# Side-chain changes in a minibinder against Entamoeba Abitram

A phenylalanine on a helix of the Entamoeba protein Abitram is the landmark of the site examined here, lying against two helices of a 67-residue minibinder. All structures and effects on binding are computational predictions, and none is measured.

Target sequence: MEEDSKEKEQLKFPNFLQRYTTQYYVPNIDDHQYYDQYMFDHSNGLVIMGIAQCHPACKAKEISIQIVVDQGNNRPVKGKHKTNAIKLKSKTVIVKITADGVEYPIYAGCSGKLIELNEELLKNPSLIKNESEGKGFIAIIQRSTTGKVDEIKAMNLKDYCMLRNIEVPKYIPLPVANEEYDIDDYS

Starting binder: MSEKEKIKKELVEKMEELMEEKNVSESLRRLLRRLYLYDENGNLKKLPAKTKEAADIFIDDFEEFID

Predicted complex (target, then binder):
């Protein structure tokens, strides 16, 4: 009853990207507490990934983002073939975020093909300060394994909330979301 | 046209209208199109809305997100 909305205000109702995906988190990346990333796995085979809101970079005053993954693929044949999607492994560094002088490598988290980097975030890195798990996502990845997020110890939402001592968000049942959640996972 | 096909087309049209009306950034429009509207070949995706009522709820959630 008084579990009270103050402690849960940071756990707003899930946003549009969260409501229609299965949320996974990878906590404590590189053995640093709170260096957490998320992977929101959509049944259509796309993964939206970024840093969790508790990540230290989200609290920084000065933030910049450097694309790394392009530097690893300096094949000269790009452009005309346009279909040369960048292949990712779970440990592939996609970008580096520099936040108040500290560099954070951001890993793909799953195997697959890089579909898009969030150009709005690259132009306005401050989006991660309050919208990191929404409009401030980092990348879209087409995963290569059916229904499986990479083995780098991703946690489901329930286990992640337990680890971080946050209340699991209550999804108010939607006529569509409740009915279709599991079925769309296996498309 | 089947009823489900009509609902899908109306949903897509409304989503595109809202993105235009709200001056959604091009980057965010591309994200939303890739996730929910079109596949890599430009074909309409399967949408998580089987009925008009479900589509209306989906649109309300969408509009709140892009607002």
């Amino acid at each position: 009853m008084e579990e009270d909305s103050k402690e849960k205000e940071q756990l707003k109702f899930p946003n549009f990207l969260q409501r229609y995906t299965t949320q996974y988190y990878v906590p404590n990346i590189d053995d640093h507490q709170y260096y957490d990333q998320y992977m929101f796995d959509h049944s259509n085979g796309l993964v939206i990934m970024g840093i969790a809101q508790c990540h230290p970079a989200c609290k920084a005053k000065e933030i910049s983002i450097q694309i790394v993954v392009d530097q690893g693929n300096n094949r000269p044949v790009k452009g005309k073939h346009k279909t040369n999607a960048i292949k990712l492994k779970s440990k592939t560094v996609i970008v580096k975020i520099t936040a108040d002088g500290v560099e954070y490598p951001i890993y793909a988290g799953c195997s697959g093909k890089l579909i898009e980097l969030n150009e709005e975030l690259l132009k306005n890195p401050s989006l991660i300060k309050n919208e990191s798990e929404g409009k401030g996502f980092i990348a879209i990845i087409q995963r290569s394994t059916t229904g499986k997020v990479d083995e780098i110890k991703a946690m489901n939402l329930k286990d992640y909330c337990m680890l971080r001592n946050i209340e699991v968000p209550k999804y108010i049942p939607l006529p569509v979301a409740n009915e279709e959640y599991d079925i769309d996972d296996y498309s | 046209m089947s009823e489900k096909e009509k609902i899908k087309k109306e949903l897509v049209e409304k989503m595109e209208e809202l993105m235009e009306e709200k001056n959604v950034s091009e980057s965010l429009r591309r994200l939303l199109r890739r996730l929910y509207l079109y596949d890599e070949n430009g074909n309409l995706k399967k949408l998580p809305a089987k009925t008009k009522e479900a589509a209306d709820i989906f649109i309300d959630d969408f509009e709140e997100f892009i607002d």

That phenylalanine is target F16. Beside it lie nonpolar strand residues (L46, I48, I140) and an acidic rim (E116, E119, E120). Every change is made in the binder and compared with the parent sequence, meaning the best design so far.

## 1. K45Q

Binder K45, in a loop, only grazes target N44. With glutamine there, the calculation shows no preference, and the parent sequence stays. Q45 brushes target S187 instead, so one marginal contact replaces another.

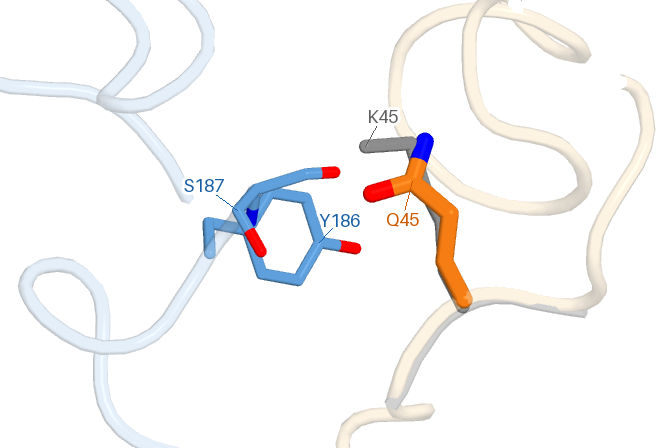
K45Q near target Y186 and S187, with the old binder overlaid on the new pose (old side chain gray, new orange, target residues blue). In every panel, a dashed line is a polar contact in that particular model; some don't hold up in repeat predictions, and the text doesn't count them.

## 2. R34N

R34, on binder helix 2, lies against target I115 and forms a salt bridge with E116. Asparagine is computed to be unfavorable and is not kept. The variant cannot be placed reliably, but a short, neutral side chain plausibly sacrifices both reach and charge pairing.

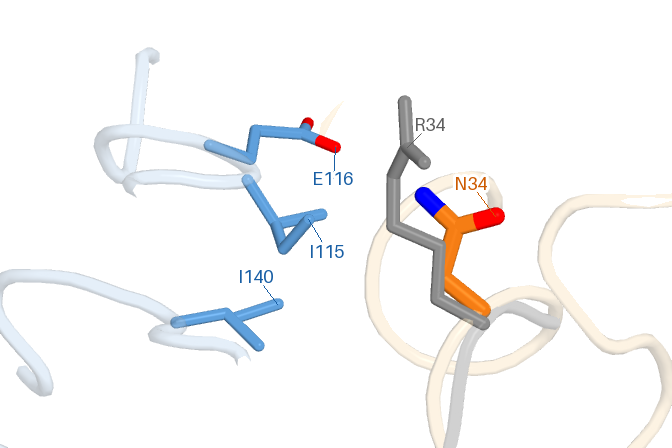
R34N overlaid on the earlier pose, with target I115, E116 and I140.

## 3. Y36E

Y36, also on helix 2, rests against target F16, Y20 and H42. The calculation strongly disfavors glutamate, which is discarded. No dependable pose emerges; the likely cost is putting a charge among rings that suit a nonpolar partner.

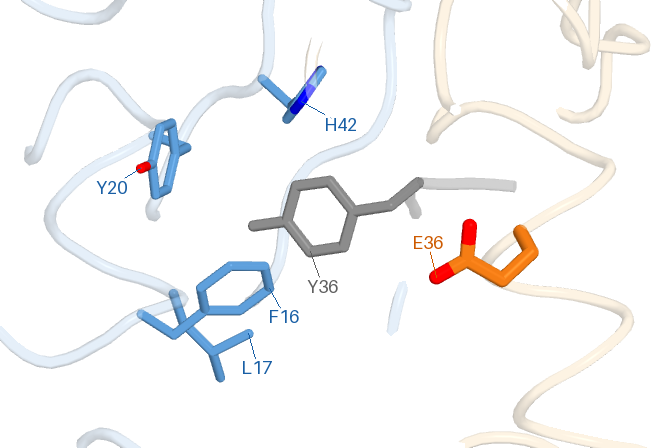
Y36E overlaid on the earlier pose, with target F16, L17, Y20 and H42.

## 4. I66D

I66, at the end of binder helix 3, makes only glancing contact with target K135. Aspartate is computed to be highly unfavorable and is dropped. The pose becomes uncertain, and so slight a contact does not explain the penalty. The isoleucine may support the binder's own fold.

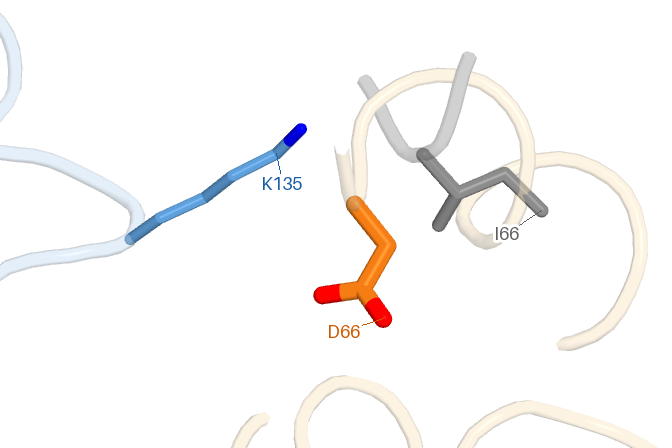
I66D overlaid on the earlier pose, beside target K135.

## 5. Y36F

This change removes the hydroxyl from the binder ring that meets target F16, Y20 and H42. It is favored by the calculation and enters the parent sequence. F36 keeps F16 and Y20 but leaves H42, while binder S27 loses contact with target E119. Added contacts therefore do not explain the gain; perhaps a hydroxyl is costly to bury here.

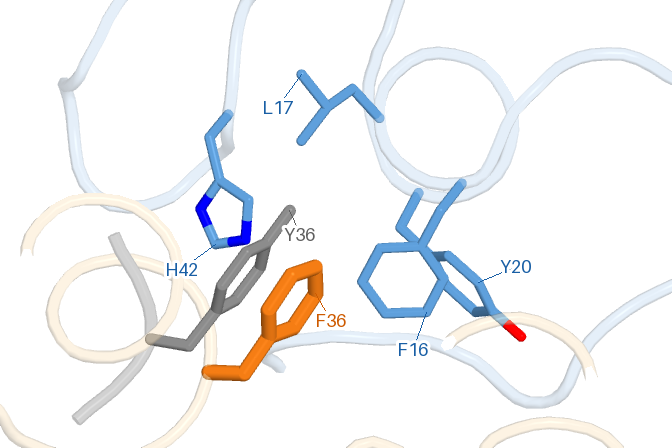
Y36F among target F16, L17, Y20 and H42.

## 6. L28I

L28, on helix 2, lightly touches target K135 and F137. Its isomer isoleucine is computed to be neutral and is not adopted. I28 sits more firmly against both, but binder L35 and K46 lose target L46 and E180, respectively, which may cancel the benefit.

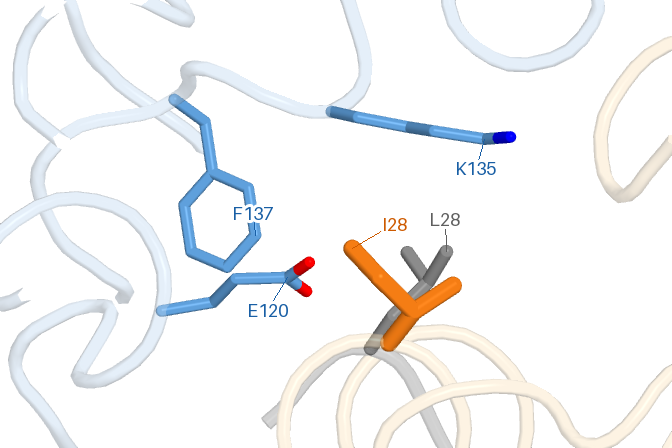
L28I with target E120, K135 and F137.

## 7. R30F and T51V

R30, on helix 2, forms salt bridges with target E116 and E119, whereas binder loop residue T51 has no persistent target contact. Together, the changes are strongly disfavored by the calculation, and neither is retained. With no trustworthy pose and neither change tested alone, the cause remains unassigned.

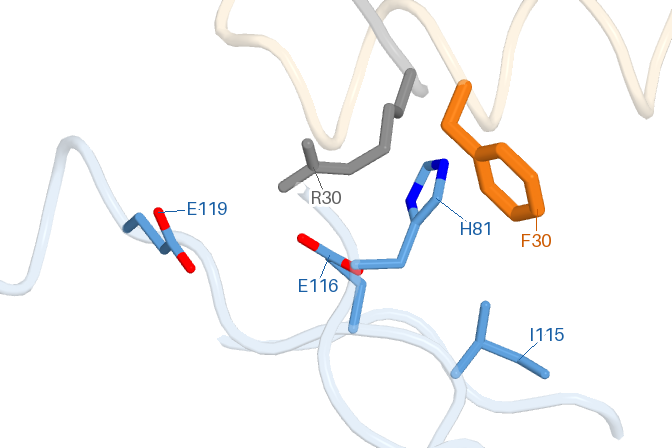
R30F with target H81, I115, E116 and E119.

## 8. L35V

L35, on helix 2, lies against target H42, L46 and I48, and its backbone hydrogen-bonds to H42. Valine is computed to be highly favorable and joins the parent sequence.

V35 keeps those neighbors, but the pose shifts and its backbone now bonds to target N44. Binder F36 gains target L17 and T21, and binder S27 bonds to the backbone of target E120, although a few other contacts lapse. The shorter side chain probably lets the helix settle more snugly.

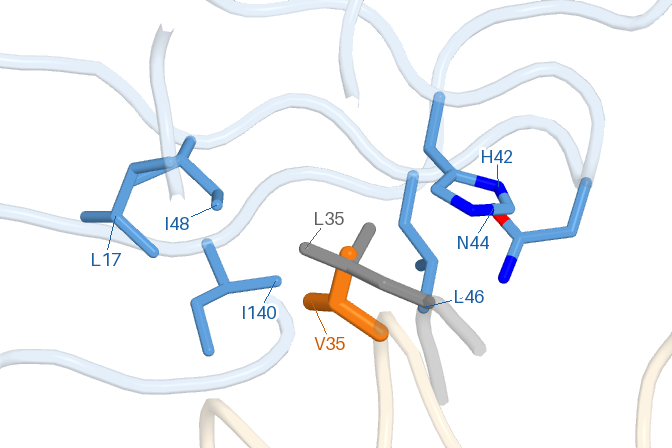
L35V with target L17, H42, N44, L46, I48 and I140.

## 9. V35L and D61E

Binder V35 sits against target H42, L46 and I48; D61, on helix 3, forms a salt bridge with target R19 and a hydrogen bond with Y20. The calculation disfavors the pair, so the parent sequence stands. E61 preserves both polar links, while the L35 backbone returns to H42 and binder F36 loses target L17, T21 and H42. Trial 8 makes leucine the likelier cause, though glutamate may contribute.

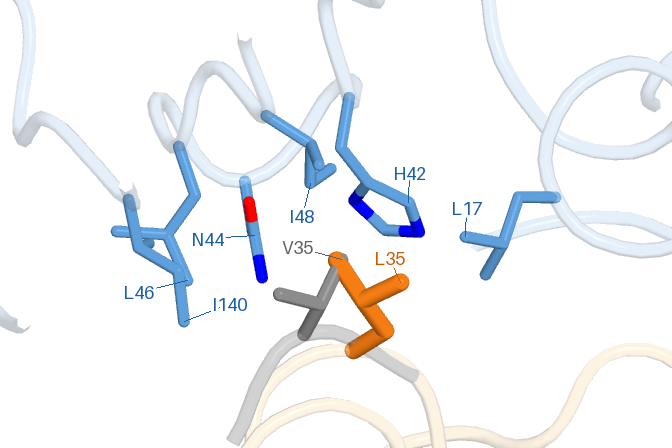
V35L with target L17, H42, N44, L46, I48 and I140.

## 10. K45Q and F58M

Binder K45 now rests on target N44, and F58, on helix 3, contacts target F16 and Y20. This combination is computed to be favorable, and both changes are carried forward. Q45 hydrogen-bonds to N44, and M58 keeps both aromatic partners. Binder M15 gains target F16, while A54 and I57 gain target L174.

Flexible methionine may ease the fit of helix 3. However, K45Q was neutral only in an earlier parent sequence, so neither change can claim the credit.

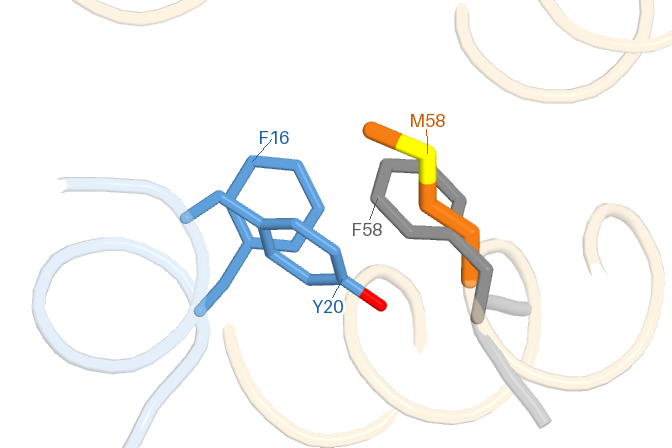
F58M against target F16 and Y20.

## 11. A54Y and F62L

On helix 3, A54 touches target L174 and F62 touches target F16. The two changes are jointly disfavored by the calculation and set aside. Y54 adds target Y20 and L62 retains F16, but binder P48 loses target L174 and binder D67 loses its backbone bond to target K135. Crowding at 54 or loss of the ring at 62 could be responsible.

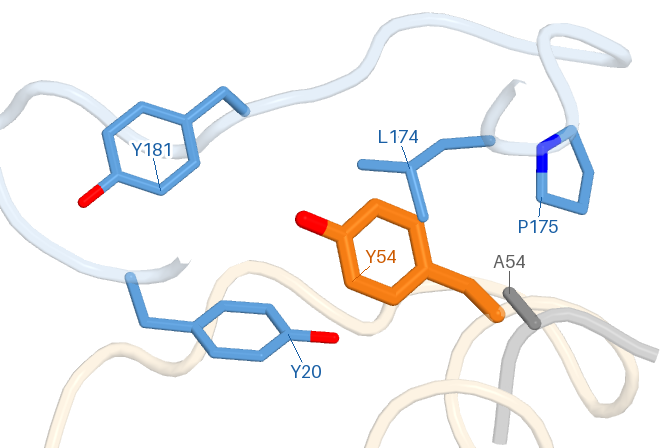
A54Y with target Y20, L174, P175 and Y181.

## 12. L28F

Binder L28 by now lies against target K135. Phenylalanine is computed to be unfavorable, leaving the parent sequence unchanged. F28 also reaches target G134 and F137, yet binder S25, S27 and R34 lose contacts with target E120, E119 and I115, respectively. Since isoleucine is tolerated, the larger ring may be levering the helix away.

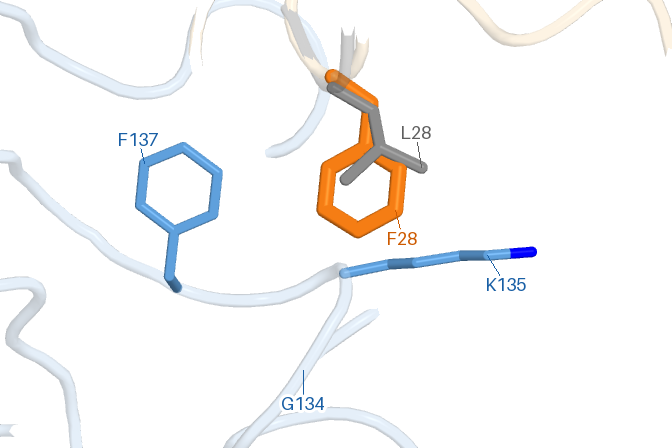
L28F with target G134, K135 and F137.

## 13. R30W

Binder R30 lies along target E116 and forms a salt bridge with it. Tryptophan is neither favored nor disfavored by the calculation, and arginine stays. W30 covers target I115, E116 and I140, while binder R34 loses I115 and its own bridge to E116. Nonpolar contact apparently compensates, suggesting that lost charge pairing alone need not explain trials 2 and 7.

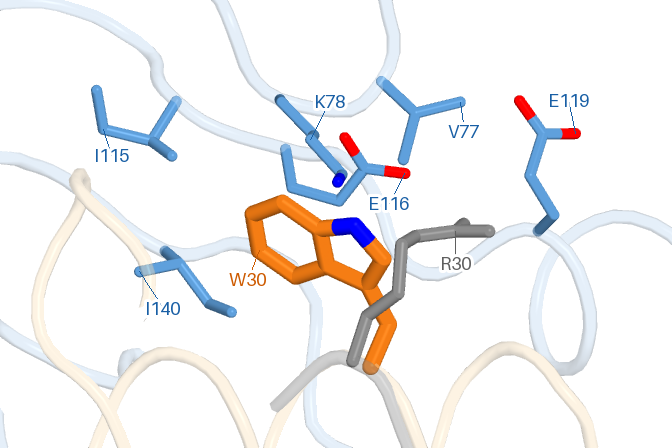
R30W with target V77, K78, I115, E116, E119 and I140.

## 14. K46P

Binder loop residue K46 has no stable target contact in this parent sequence. Proline is computed to make little difference and is not taken up. It too stays clear of the target, and the loop seems to accept its rigidity.

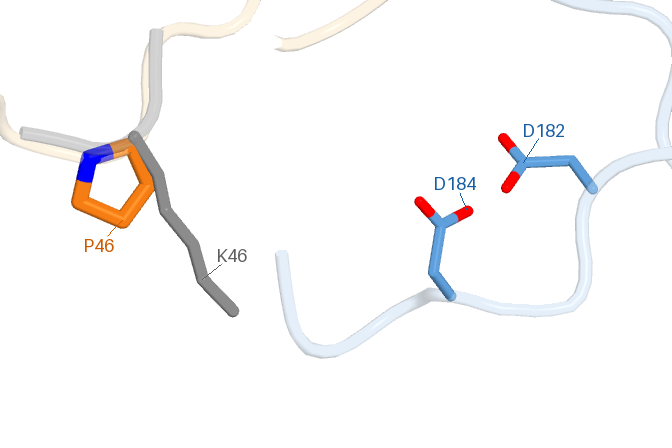
K46P near target D182 and D184.

## 15. V35L and F62M

Binder V35 contacts target H42, L46, I48 and I140, and binder F62 rests on target F16. The pair is computed to be highly unfavorable and is rejected. M62 keeps F16, but L35 loses I140, its backbone bond reverts to H42, and binder F36 loses target L17, T21 and I48. This echoes trial 9 and again implicates leucine, although methionine's share is unknown.

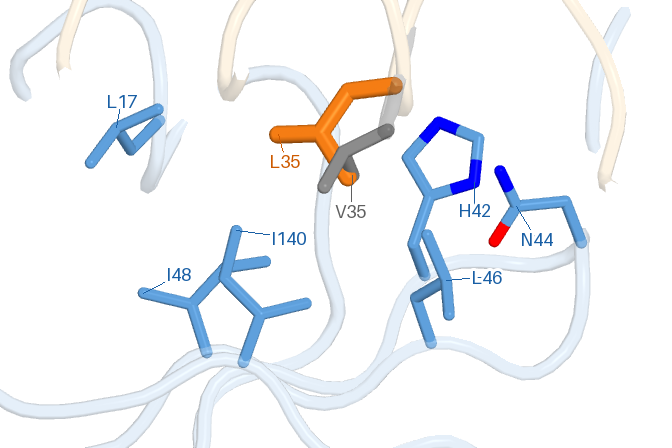
V35L with target L17, H42, N44, L46, I48 and I140.

## 16. F36L

Binder F36 is surrounded by target F16, L17, Y20, T21, H42 and I48. The calculation strongly disfavors leucine, and phenylalanine remains. L36 reaches only F16 and Y20, and binder S27, L28 and R30 also lose contacts. Being nonpolar is evidently insufficient; the broad ring probably fills the pocket and steadies the helix.

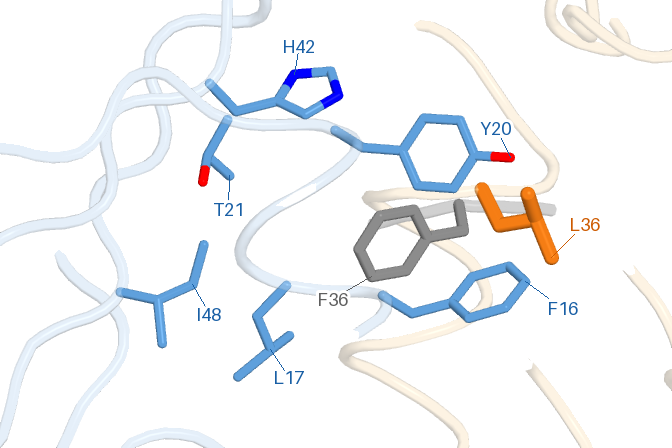
F36L with target F16, L17, Y20, T21, H42 and I48.

## The resulting design

The best design comes from trial 10 and carries L35V, Y36F, K45Q and F58M. It is strongly favored over the start by the calculation, and its interface is predicted with confidence.

Final binder: MSEKEKIKKELVEKMEELMEEKNVSESLRRLLRRVFLYDENGNLQKLPAKTKEAADIMIDDFEEFID

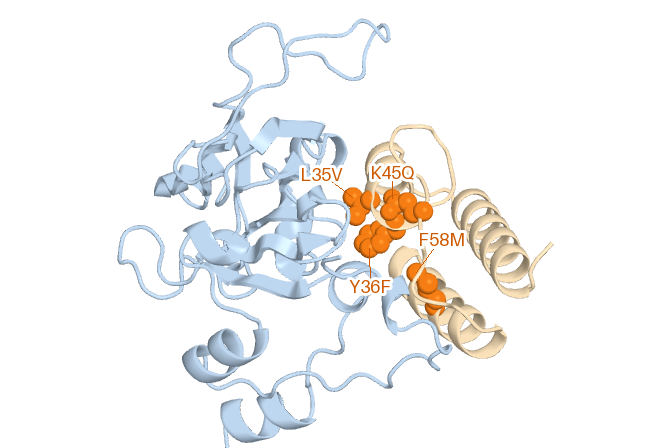
The final complex, with the target pale blue, the binder pale orange and side chains that differ from the start as orange spheres.

## What the predictions favor at this site

The clearest predicted preferences lie on binder helix 2. Position 35 favors compact valine against target H42, L46, I48 and I140, and position 36 favors phenylalanine in the pocket beside target F16 and Y20. Arginine is preferred to asparagine at 34, position 30 accepts arginine or tryptophan, and position 28 suits leucine or isoleucine.

In the model, binder L32, M58, F62 and F65 surround target F16, binder D61 pairs with target R19 and Y20, and binder Q45 bonds to target N44, though their individual contributions are unresolved.

The predictions argue against leucine at 35, glutamate or leucine at 36, phenylalanine at 28 and aspartate at 66. Overall, they favor side chains sized to let the whole helix seat against the target over those that merely add local contacts.